# Tuning an antibody against a haloarchaeal TATA binding protein

The surface covered by this antibody Fv combines a strand and its adjoining loop, one face of a helix and the C-terminal tail, mixing acidic and hydrophobic side chains. It belongs to the TATA binding protein of transcription factor TFIID from Haloferacaceae, possibly represented here by one domain.

Target sequence: MVFTCDLENSINLSALAIHAGLENVEYEPEQFPGLIFRPPSIDSVALVFATGKVVITGVTNESLAADTIESVITLLEGVGM

Starting antibody: VH: QVQLVQSGAEVKKPGESVKVSCKASGYTFTDYYLHWVRQAPGQGLEWMGWIYPYDGDTQYNEKFKGRVTITADKSTSTAYMELSSLRSEDTAVYYCARLNYRSGYWGQGTTVTVSS VL: DIQMTQSPSSLSASVGDRVTITCKASQNILFLLAWYQQKPGKAPKLLISSASRLQSGVPSRFSGSGSGTDFTLTISSLQPEDFATYFCQQNLNSPRTFGQGTKVEIK

Co-folded model of the target and the binder:
């Protein structure tokens, strides 16, 4: 299933990628404007955009979607967002 | 600390326009959506629209059918909401607010009274 | 747009009572729900974000719970200063939408 979320604030994707650890992200802005984040403890994918939009995919239920967005929010708090 | 300071109260007649300002401080103005929300006497909160000051993108509540215009001036960190063709039912307190996934900062409100 | 519906529209309670207010979303909003308190003539004040995260300076008698579509604000022991209207607001998507409000009156 797919969940979409709008955090309604800008995100520094480069800073986020460094903080998340390069093994957990794919960020190639020339090919795709979003940051692809794979939380290390969750079987899911979060697509994070500089505008604050997030697309959560690869989840089979809403509990995993909630865990994934919480992982994204925790990451943002770590960079002072 | 985050502050949103709005312009003072307005008394208007039907058919006129009002422009309310909201000066932001204590944060990077272009990083956050800024919302306008109004509240008629004794009523709930009614969302009017938002602006993303970074690029000027906006979204409006269809209820207002083009009567509302939201703008931002990055150089002064100030947002504006203009409501045209005023009616008596537009009498309300108008708030600007920075609402995101975990915080909510509100201006003090601007009372707009529309009477003949 | 995500519709937010509160219950009840108003209530009367005594100082010391446990007060419960509910909020329903028209679709799954995960845990992305805020609760606001608004006193007459004042701007709304954020009490709780992310369904249960108490804001700094908010008394511990306030708590929030729920996820998905059903959410609850609880005041464990109502105080005289808790006379106010309470709103829920969803933080999943744009536009941000509000419940219609619950007016709490002390009897």
């Amino acid at each position: 299933m797919v969940f979409t979320c709008d955090l309604e604030n800008s995100i520094n994707l480069s800073a986020l990628a460094i903080h998340a650890g390069l093994e957990n992200v794919e960020y190639e802005p020339e090919q795709f404007p979003g940051l692809i984040f794979r939380p290390p403890s969750i079987d899911s994918v979060a697509l994070v955009f500089a505008t604050g939009k997030v697309v959560i995919t690869g989840v089979t239920n809403e509990s995993l979607a909630a865990d994934t967005i919480e992982s994204v929010i925790t990451l943002l708090e770590g960079v002072g967002m | 600390q985050v502050q949103l300071v709005q312009s003072g109260a307005e008394v208007k007649k039907p058919g006129e326009s009002v422009k309310v300002s909201c000066k932001a401080s204590g944060y990077t103005f272009t990083d956050y959506y800024l919302h306008w929300v109004r509240q008629a006497p004794g009523q709930g909160l009614e969302w009017m629209g938002w602006i993303y000051p970074y690029d000027g993108d906006t979204q409006y509540n269809e209820k207002f059918k083009g009567r509302v215009t939201i703008t931002a001036d990055k150089s002064t960190s100030t947002a504006y909401m203009e409501l045209s063709s005023l009616r008596s039912e537009d009498t309300a307190v108008y708030y600007c607010a920075r609402l995101n996934y975990r915080s909510g900062y509100w201006g003090q409100g601007t009372t707009v009274t529309v009477s003949s | 747009d995500i519709q937010m519906t509160q219950s009840p529209s108003s209530l009367s309670a005594s100082v010391g009572d446990r007060v419960t207010i509910t909020c329903k979303a028209s679709q799954n909003i995960l845990f992305l729900l805020a609760w606001y308190q608004q006193k007459p003539g004042k701007a709304p004040k954020l009490l709780i974000s992310s369904a249960s995260r108490l804001q700094s300076g908010v008394p511990s008698r306030f708590s929030g719970s729920g996820s998905g579509t059903d959410f609850t604000l609880t005041i464990s022991s109502l105080q005289p200063e808790d006379f106010a209207t309470y709103f829920c607001q969803q933080n999943l998507n744009s536009p941000r939408t509000f419940g219609q409000g619950t007016k709490v009156e002390i009897k």

All structures and binding effects below are computed, and however plausible, none has been measured. Antibody residues carry H: (heavy chain) or L: (light chain), target residues have no prefix, and numbering is sequential along each chain. Each variant is built on and compared with the parent, the best design so far.

## Variant 1

What does H:Tyr52Trp/L:Leu30Asp do to binding?

Prediction: Computed binding goes far down, and no reliable pose emerges. In the parent, H:Tyr52 of CDR-H2 rests against Ser10, and L:Leu30 of CDR-L1 against Phe3, Ala65 and Ala66. A charge probably suits that hydrophobic patch poorly, though the bulkier tryptophan may contribute.

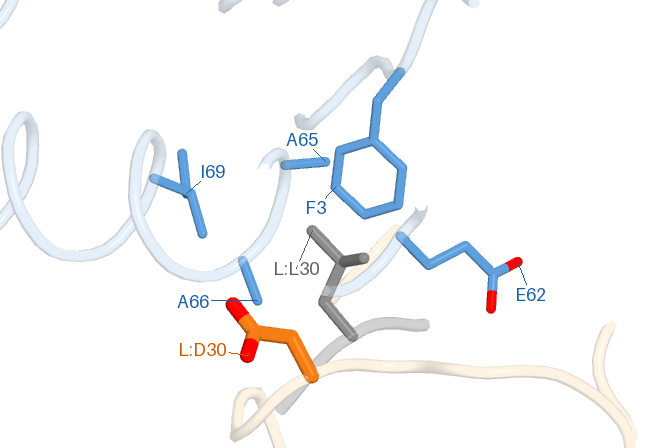
L:Leu30Asp near Phe3, Glu62, Ala65, Ala66 and Ile69, with the old side chain gray, the new one orange and target residues blue. These views use one predicted model apiece and draw its polar contacts as dashes; some don't hold up in repeat predictions, and the text doesn't count them.

## Variant 2

How does H:Asn100Arg/L:Arg96Tyr fare?

Prediction: The pair is predicted to be severely damaging, leaving the pose uncertain. L:Arg96 of CDR-L3 forms a salt bridge with Glu8, which tyrosine cannot, and hydrogen-bonds to the Asp6 backbone. H:Asn100 of CDR-H3 only grazes Leu7, Glu8 and Asn9, but arginine might crowd them.

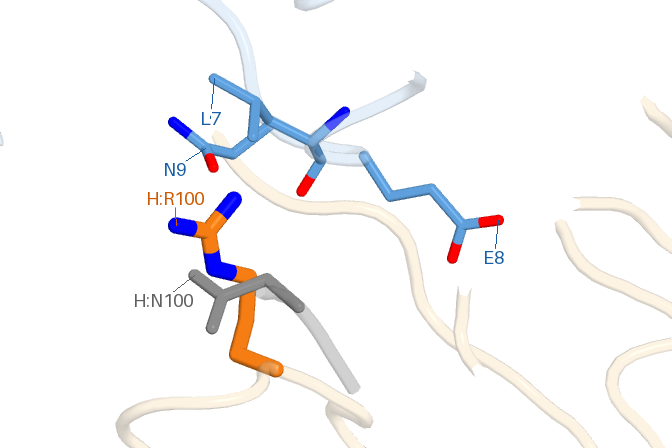
H:Asn100Arg, laid onto the parent's pose, beside Leu7, Glu8 and Asn9.

## Variant 3

What follows from L:Leu32Glu?

Prediction: Predicted affinity falls. This CDR-L1 leucine lightly touches Cys5 and Ile73, whereas glutamate just brushes Ile69. Even with little direct contact, a carboxylate is probably costly among nonpolar neighbors on an acidic target.

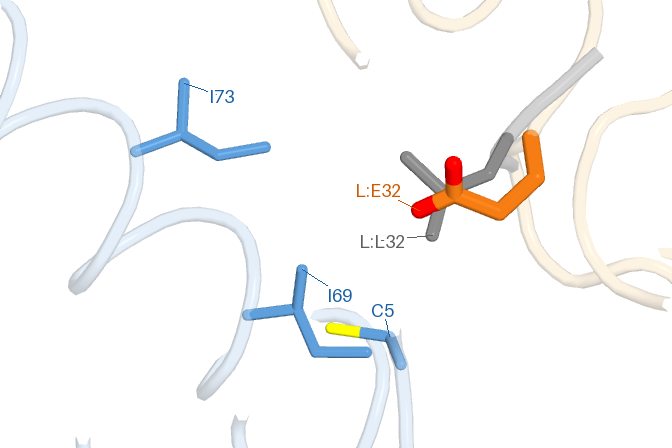
L:Leu32Glu with Cys5, Ile69 and Ile73.

## Variant 4

What is the effect of H:Tyr33Phe/L:Phe31Val?

Prediction: Computed binding goes up, and this becomes the parent. In CDR-H1, H:Phe33 still lies against Glu8 but lacks the earlier backbone hydrogen bond. L:Phe31 spans Ala66, Ile69, Glu70 and Ile73, while valine retains only Glu70. H:Asn100 now engages Glu8 and Asn9, so a smaller side chain on the helix may let the loops settle better.

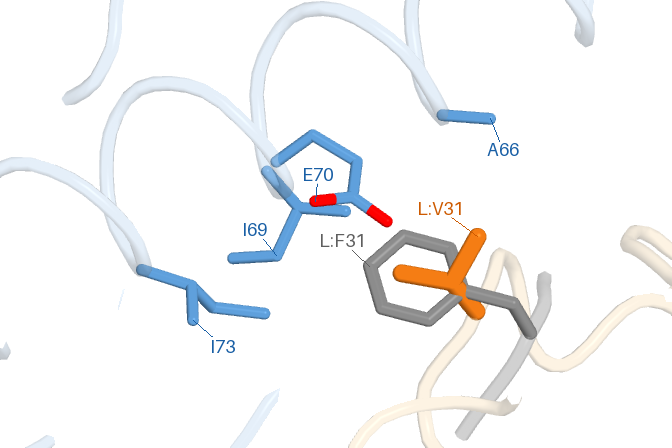
L:Phe31Val with Ala66, Ile69, Glu70 and Ile73.

## Variant 5

How does H:Leu99Val/L:Arg53Trp compare with the parent?

Prediction: Predicted affinity falls sharply. L:Arg53 of CDR-L2 forms salt bridges with Glu70 and Glu77, hydrogen-bonds to Thr74 and leans on Ile73. Tryptophan merely rests on Glu77. Either residue at H:99 hardly reaches Glu8, but shortening it could disturb CDR-H3, so both changes are suspects.

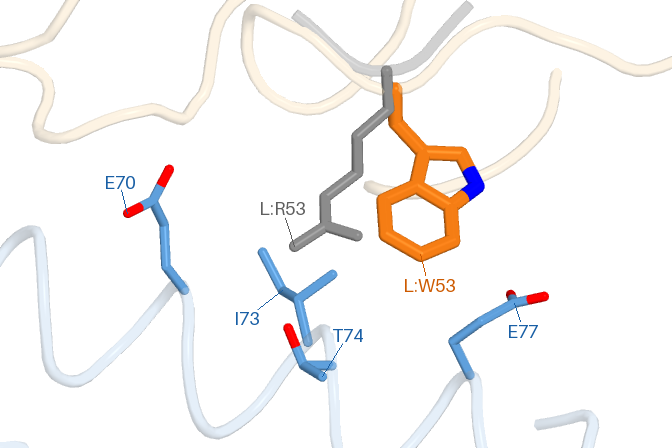
L:Arg53Trp with Glu70, Ile73, Thr74 and Glu77.

## Variant 6

What happens with H:Tyr101Leu/L:Val31Ile?

Prediction: These changes are predicted to be strongly deleterious. H:Tyr101 of CDR-H3 nestles against Leu7, Ile73, Leu76 and Met81 and hydrogen-bonds to the Leu7 and Met81 backbones. Leucine keeps only the packing with Leu7. L:Ile31 adds contact with Ile69, so the lost aromatic anchor seems the likelier cause.

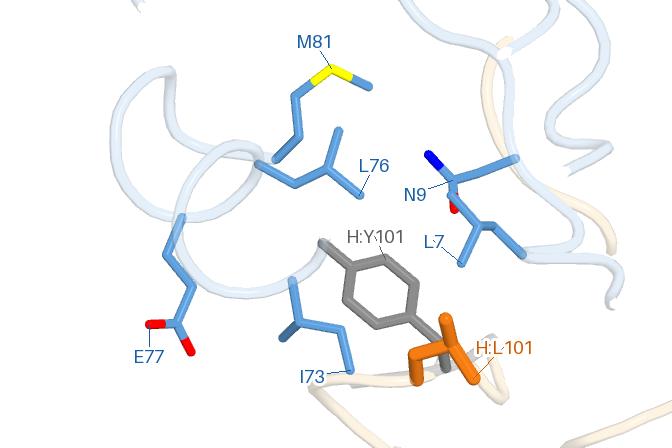
H:Tyr101Leu with Leu7, Asn9, Ile73, Leu76, Glu77 and Met81.

## Variant 7

Where does L:Leu30Phe/L:Arg53Leu lead?

Prediction: Computed binding goes down steeply. Phenylalanine covers the same Phe3, Ala65, Ala66 and Ile69 patch as L:Leu30, while L:Leu53 gives up the arginine's polar bonds and barely reaches Glu77. The backbone bond between H:Tyr101 and Leu7 also disappears. Lost charge pairing or extra bulk could be responsible.

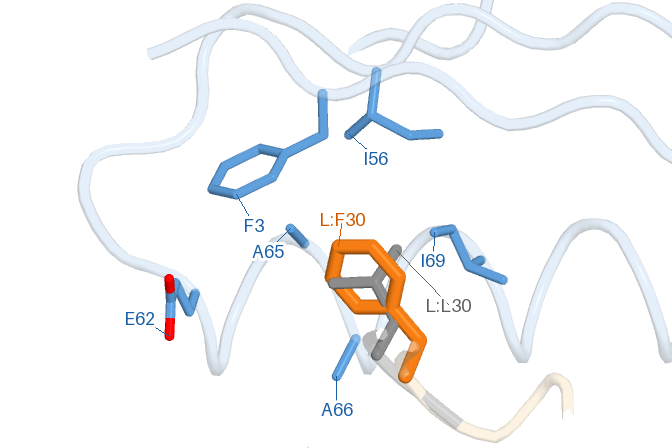
L:Leu30Phe with Phe3, Ile56, Glu62, Ala65, Ala66 and Ile69.

## Variant 8

What does H:Asp31Leu do on its own?

Prediction: A large fall in affinity is predicted. This CDR-H1 aspartate hydrogen-bonds to Ser10 through both side chain and backbone, and leucine keeps only the backbone-to-backbone bond. H:Asn100 and H:Tyr101 also lose contacts with Glu8 and Leu7, suggesting that a greasy residue at this polar edge unsettles nearby loops.

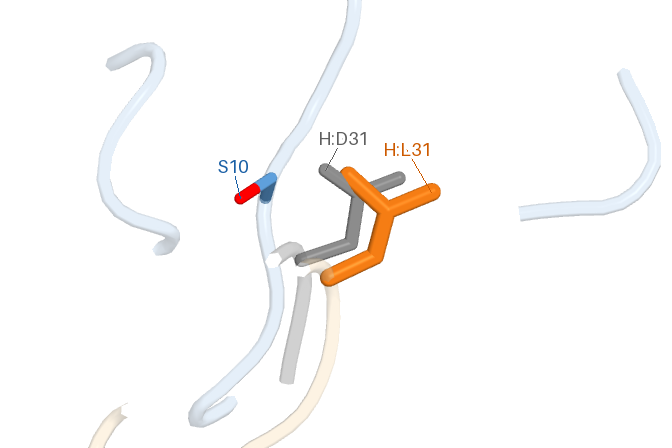
H:Asp31Leu beside Ser10.

## Variant 9

What comes of H:Arg102Lys/L:Arg96Lys?

Prediction: The pair is predicted to be beneficial and is carried forward. H:Lys102 of CDR-H3 holds Met81 but releases the Gly80 backbone. L:Lys96 keeps the Glu8 salt bridge but drops the Asp6 backbone bond. H:Tyr101 gains Asn9, while H:Asp31 loses bonds to Ser10. Both positive charges survive, but the contacts do not readily explain the gain.

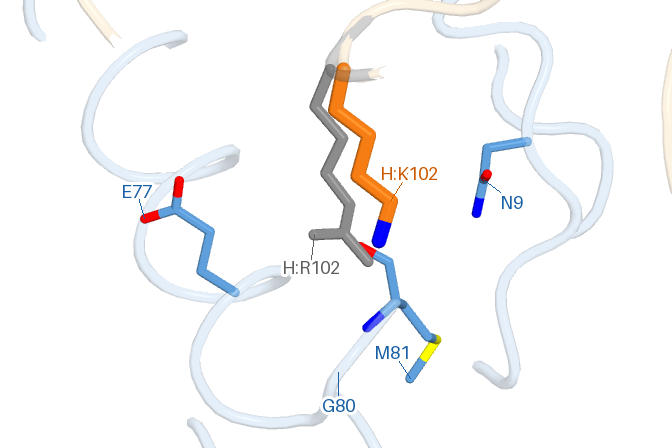
H:Arg102Lys with Asn9, Glu77, Gly80 and Met81.

## Variant 10

How does the design respond to H:Asn100Val/L:Arg53Thr?

Prediction: Predicted affinity falls a long way. Valine cannot reproduce the hydrogen bond from H:Asn100 to Asn9 and only skims the loop. Threonine, much shorter than L:Arg53, makes no stable contact with the target. Polar links vanish in separate places, so neither change can be singled out.

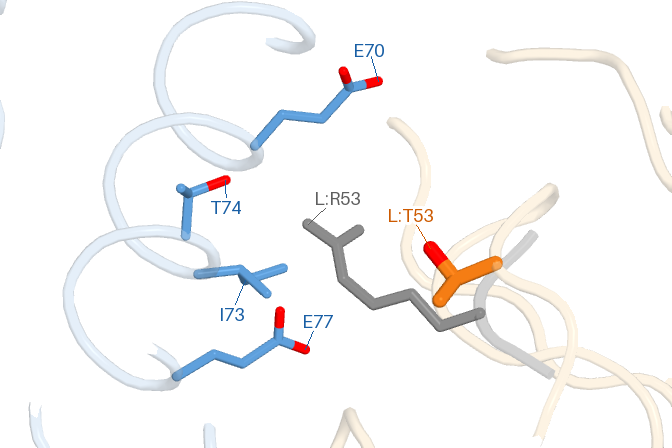
L:Arg53Thr with Glu70, Ile73, Thr74 and Glu77.

## Variant 11

What results from H:Leu99Ser/L:Leu30Asp?

Prediction: Heavy damage to binding is predicted. L:Asp30 still meets Ala66 and Ile69 but loses Phe3 and Ala65, consistent with a poor match between charge and hydrophobic surface. H:Ser99, like leucine, scarcely touches Glu8, so any effect there is probably indirect.

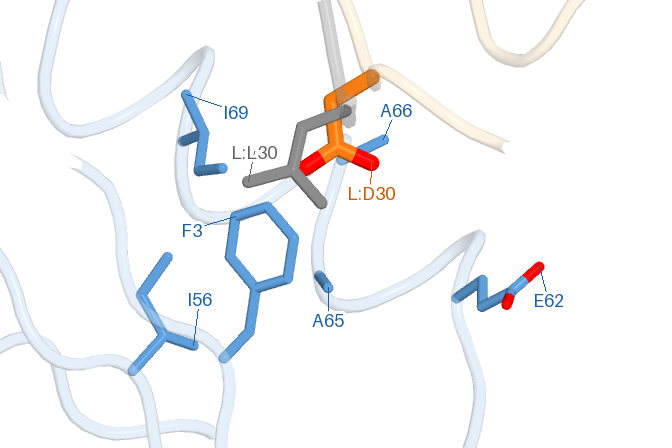
L:Leu30Asp with Phe3, Ile56, Glu62, Ala65, Ala66 and Ile69.

## Variant 12

What is the outcome of H:Phe33His/L:Arg53Gln?

Prediction: The pair is predicted to be neutral, and the parent stays. Histidine loosens the contact with Glu8, and glutamine retains none of the arginine's hold on the helix. L:Val31 picks up Glu70 and L:Ser94 hydrogen-bonds to Glu8, perhaps compensating. L:Arg53 thus appears replaceable, and its lost salt bridges may not explain the earlier falls.

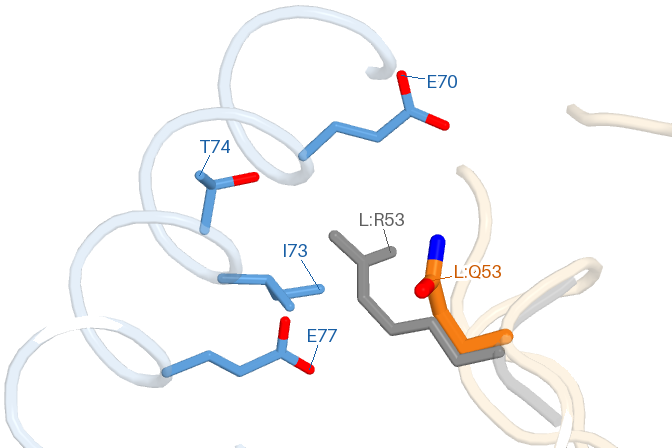
L:Arg53Gln with Glu70, Ile73, Thr74 and Glu77.

## Variant 13

What does L:Ser94Arg do?

Prediction: Predicted affinity rises, making this the new parent. The CDR-L3 serine barely reaches Glu8, whereas arginine lies against it and forms salt bridges with both Asp6 and Glu8. A long, positive side chain plausibly suits these neighboring carboxylates. H:Asn100 also gains a bond to the Glu8 backbone, and L:Leu32 now contacts Leu7.

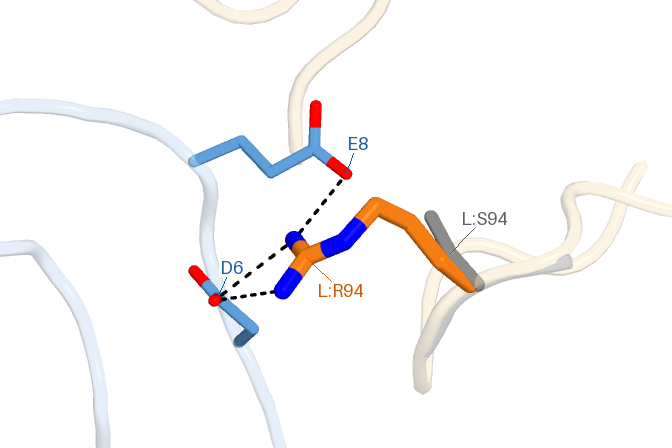
L:Ser94Arg with Asp6 and Glu8.

## Variant 14

How does H:Tyr101Phe/L:Val31Phe perform?

Prediction: Computed binding goes down markedly. Lacking the hydroxyl, H:Phe101 loses the Met81 backbone bond, along with contact to Asn9 and Leu76. L:Phe31 presses on Ala66, Ile69, Glu70 and Ile73, which valine only brushes. The missing hydroxyl, the restored bulk or both may account for the fall.

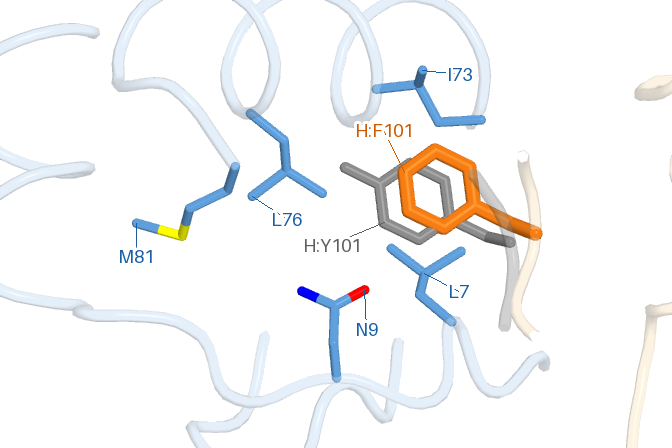
H:Tyr101Phe with Leu7, Asn9, Ile73, Leu76 and Met81.

## Variant 15

What happens when H:Phe33Tyr is made alone?

Prediction: It is predicted to be tolerated, with essentially no change, so phenylalanine stays. Either ring lies against Glu8, and the hydroxyl adds no contact. This hints that L:Phe31Val drove the gain in variant 4, although the background now differs.

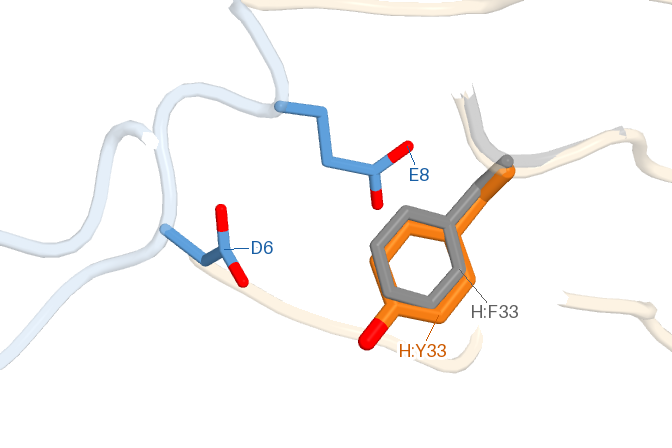
H:Phe33Tyr with Asp6 and Glu8.

## Variant 16

What is expected of L:Leu30Asn/L:Arg94Pro?

Prediction: The combination is predicted to be highly deleterious. Proline abandons the salt bridges to Asp6 and Glu8, probably undoing the arginine's benefit, and may constrain CDR-L3. Asparagine loses Ala65 and puts a polar amide against Phe3, Ala66 and Ile69.

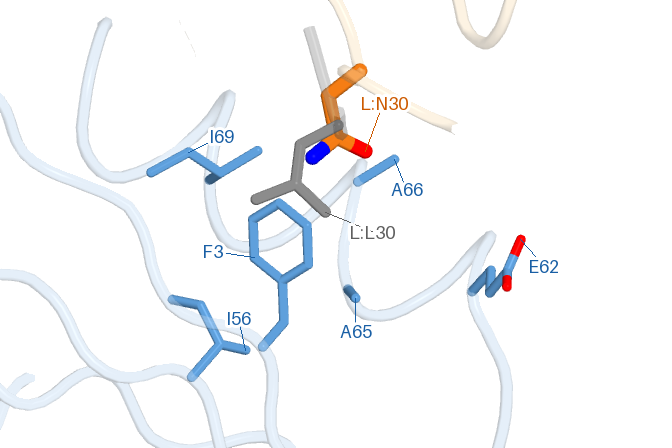
L:Leu30Asn with Phe3, Ile56, Glu62, Ala65, Ala66 and Ile69.

## Variant 17

What effect does H:Asn100Asp/H:Tyr101Glu have?

Prediction: There is a steep fall in predicted affinity. H:Asp100 stays against Glu8 but loses the hydrogen bonds to its backbone and to Asn9. H:Glu101 keeps Leu7 and Ile73 but releases Asn9, Leu76 and Met81. The added negative charges are probably repelled by this acidic surface.

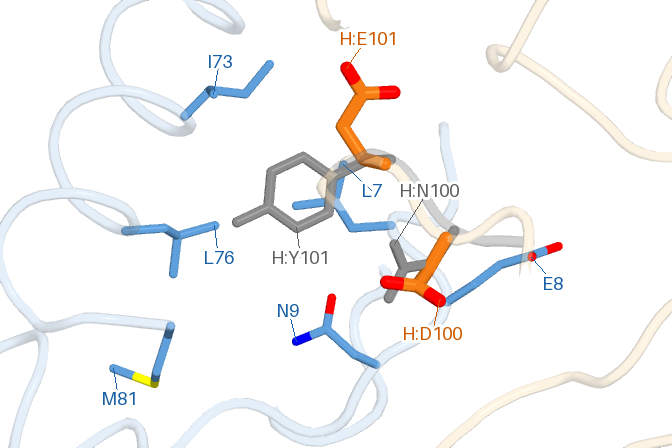
H:Asn100Asp/H:Tyr101Glu with Leu7, Glu8, Asn9, Ile73, Leu76 and Met81.

## Variant 18

How does L:Asn28Ile/L:Asn91Leu affect the design?

Prediction: Computed binding goes far down, and the parent is retained. L:Ile28 in CDR-L1 meets Phe3 and Glu62 as asparagine does, and either residue at L:91 in CDR-L3 barely touches Asp6. The contacts leave the loss unexplained, although the asparagines might support loop shape.

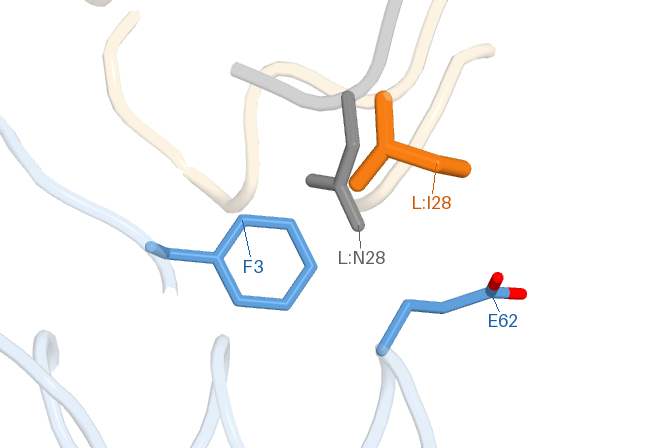
L:Asn28Ile with Phe3 and Glu62.

## What this target wants from a binder

The best design is variant 13, carrying H:Tyr33Phe/H:Arg102Lys/L:Phe31Val/L:Ser94Arg/L:Arg96Lys. It has a confidently modelled interface and is predicted to bind far better than the start.

Final antibody: VH: QVQLVQSGAEVKKPGESVKVSCKASGYTFTDYFLHWVRQAPGQGLEWMGWIYPYDGDTQYNEKFKGRVTITADKSTSTAYMELSSLRSEDTAVYYCARLNYKSGYWGQGTTVTVSS VL: DIQMTQSPSSLSASVGDRVTITCKASQNILVLLAWYQQKPGKAPKLLISSASRLQSGVPSRFSGSGSGTDFTLTISSLQPEDFATYFCQQNLNRPKTFGQGTKVEIK

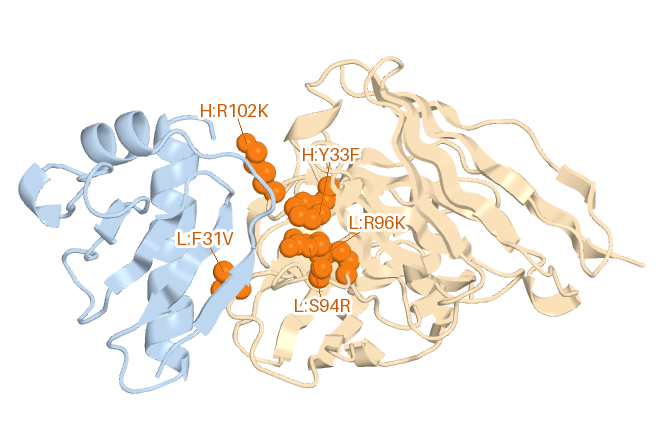
The whole final complex, with the target pale blue, the binder pale orange and side chains that differ from the start as orange spheres.

The predictions favor positive charge facing Asp6 and Glu8, supplied by L:Arg94 and L:Lys96. Around Glu8 they also retain hydrogen bonding from H:His35 and H:Asn100, and accept either phenylalanine or tyrosine at H:33. H:Tyr101 appears to be the anchor, with its ring among Leu7, Ile73 and Leu76 and a hydrogen bond to the Met81 backbone, which H:Lys102 also holds.

Along the helix and strand, they favor modest hydrophobic side chains: leucine at L:30 and L:32, and valine at L:31. L:Arg53 complements Glu70 and Glu77, although glutamine is tolerated alongside H:His33.

The clearest things to avoid, each tested alone, are glutamate at L:32 and leucine at H:31. Paired changes also argue, less directly, against acidic residues at L:30 or in CDR-H3, replacing H:Tyr101, shrinking H:Leu99, and putting hydrophobic residues at L:28, L:53 or L:91.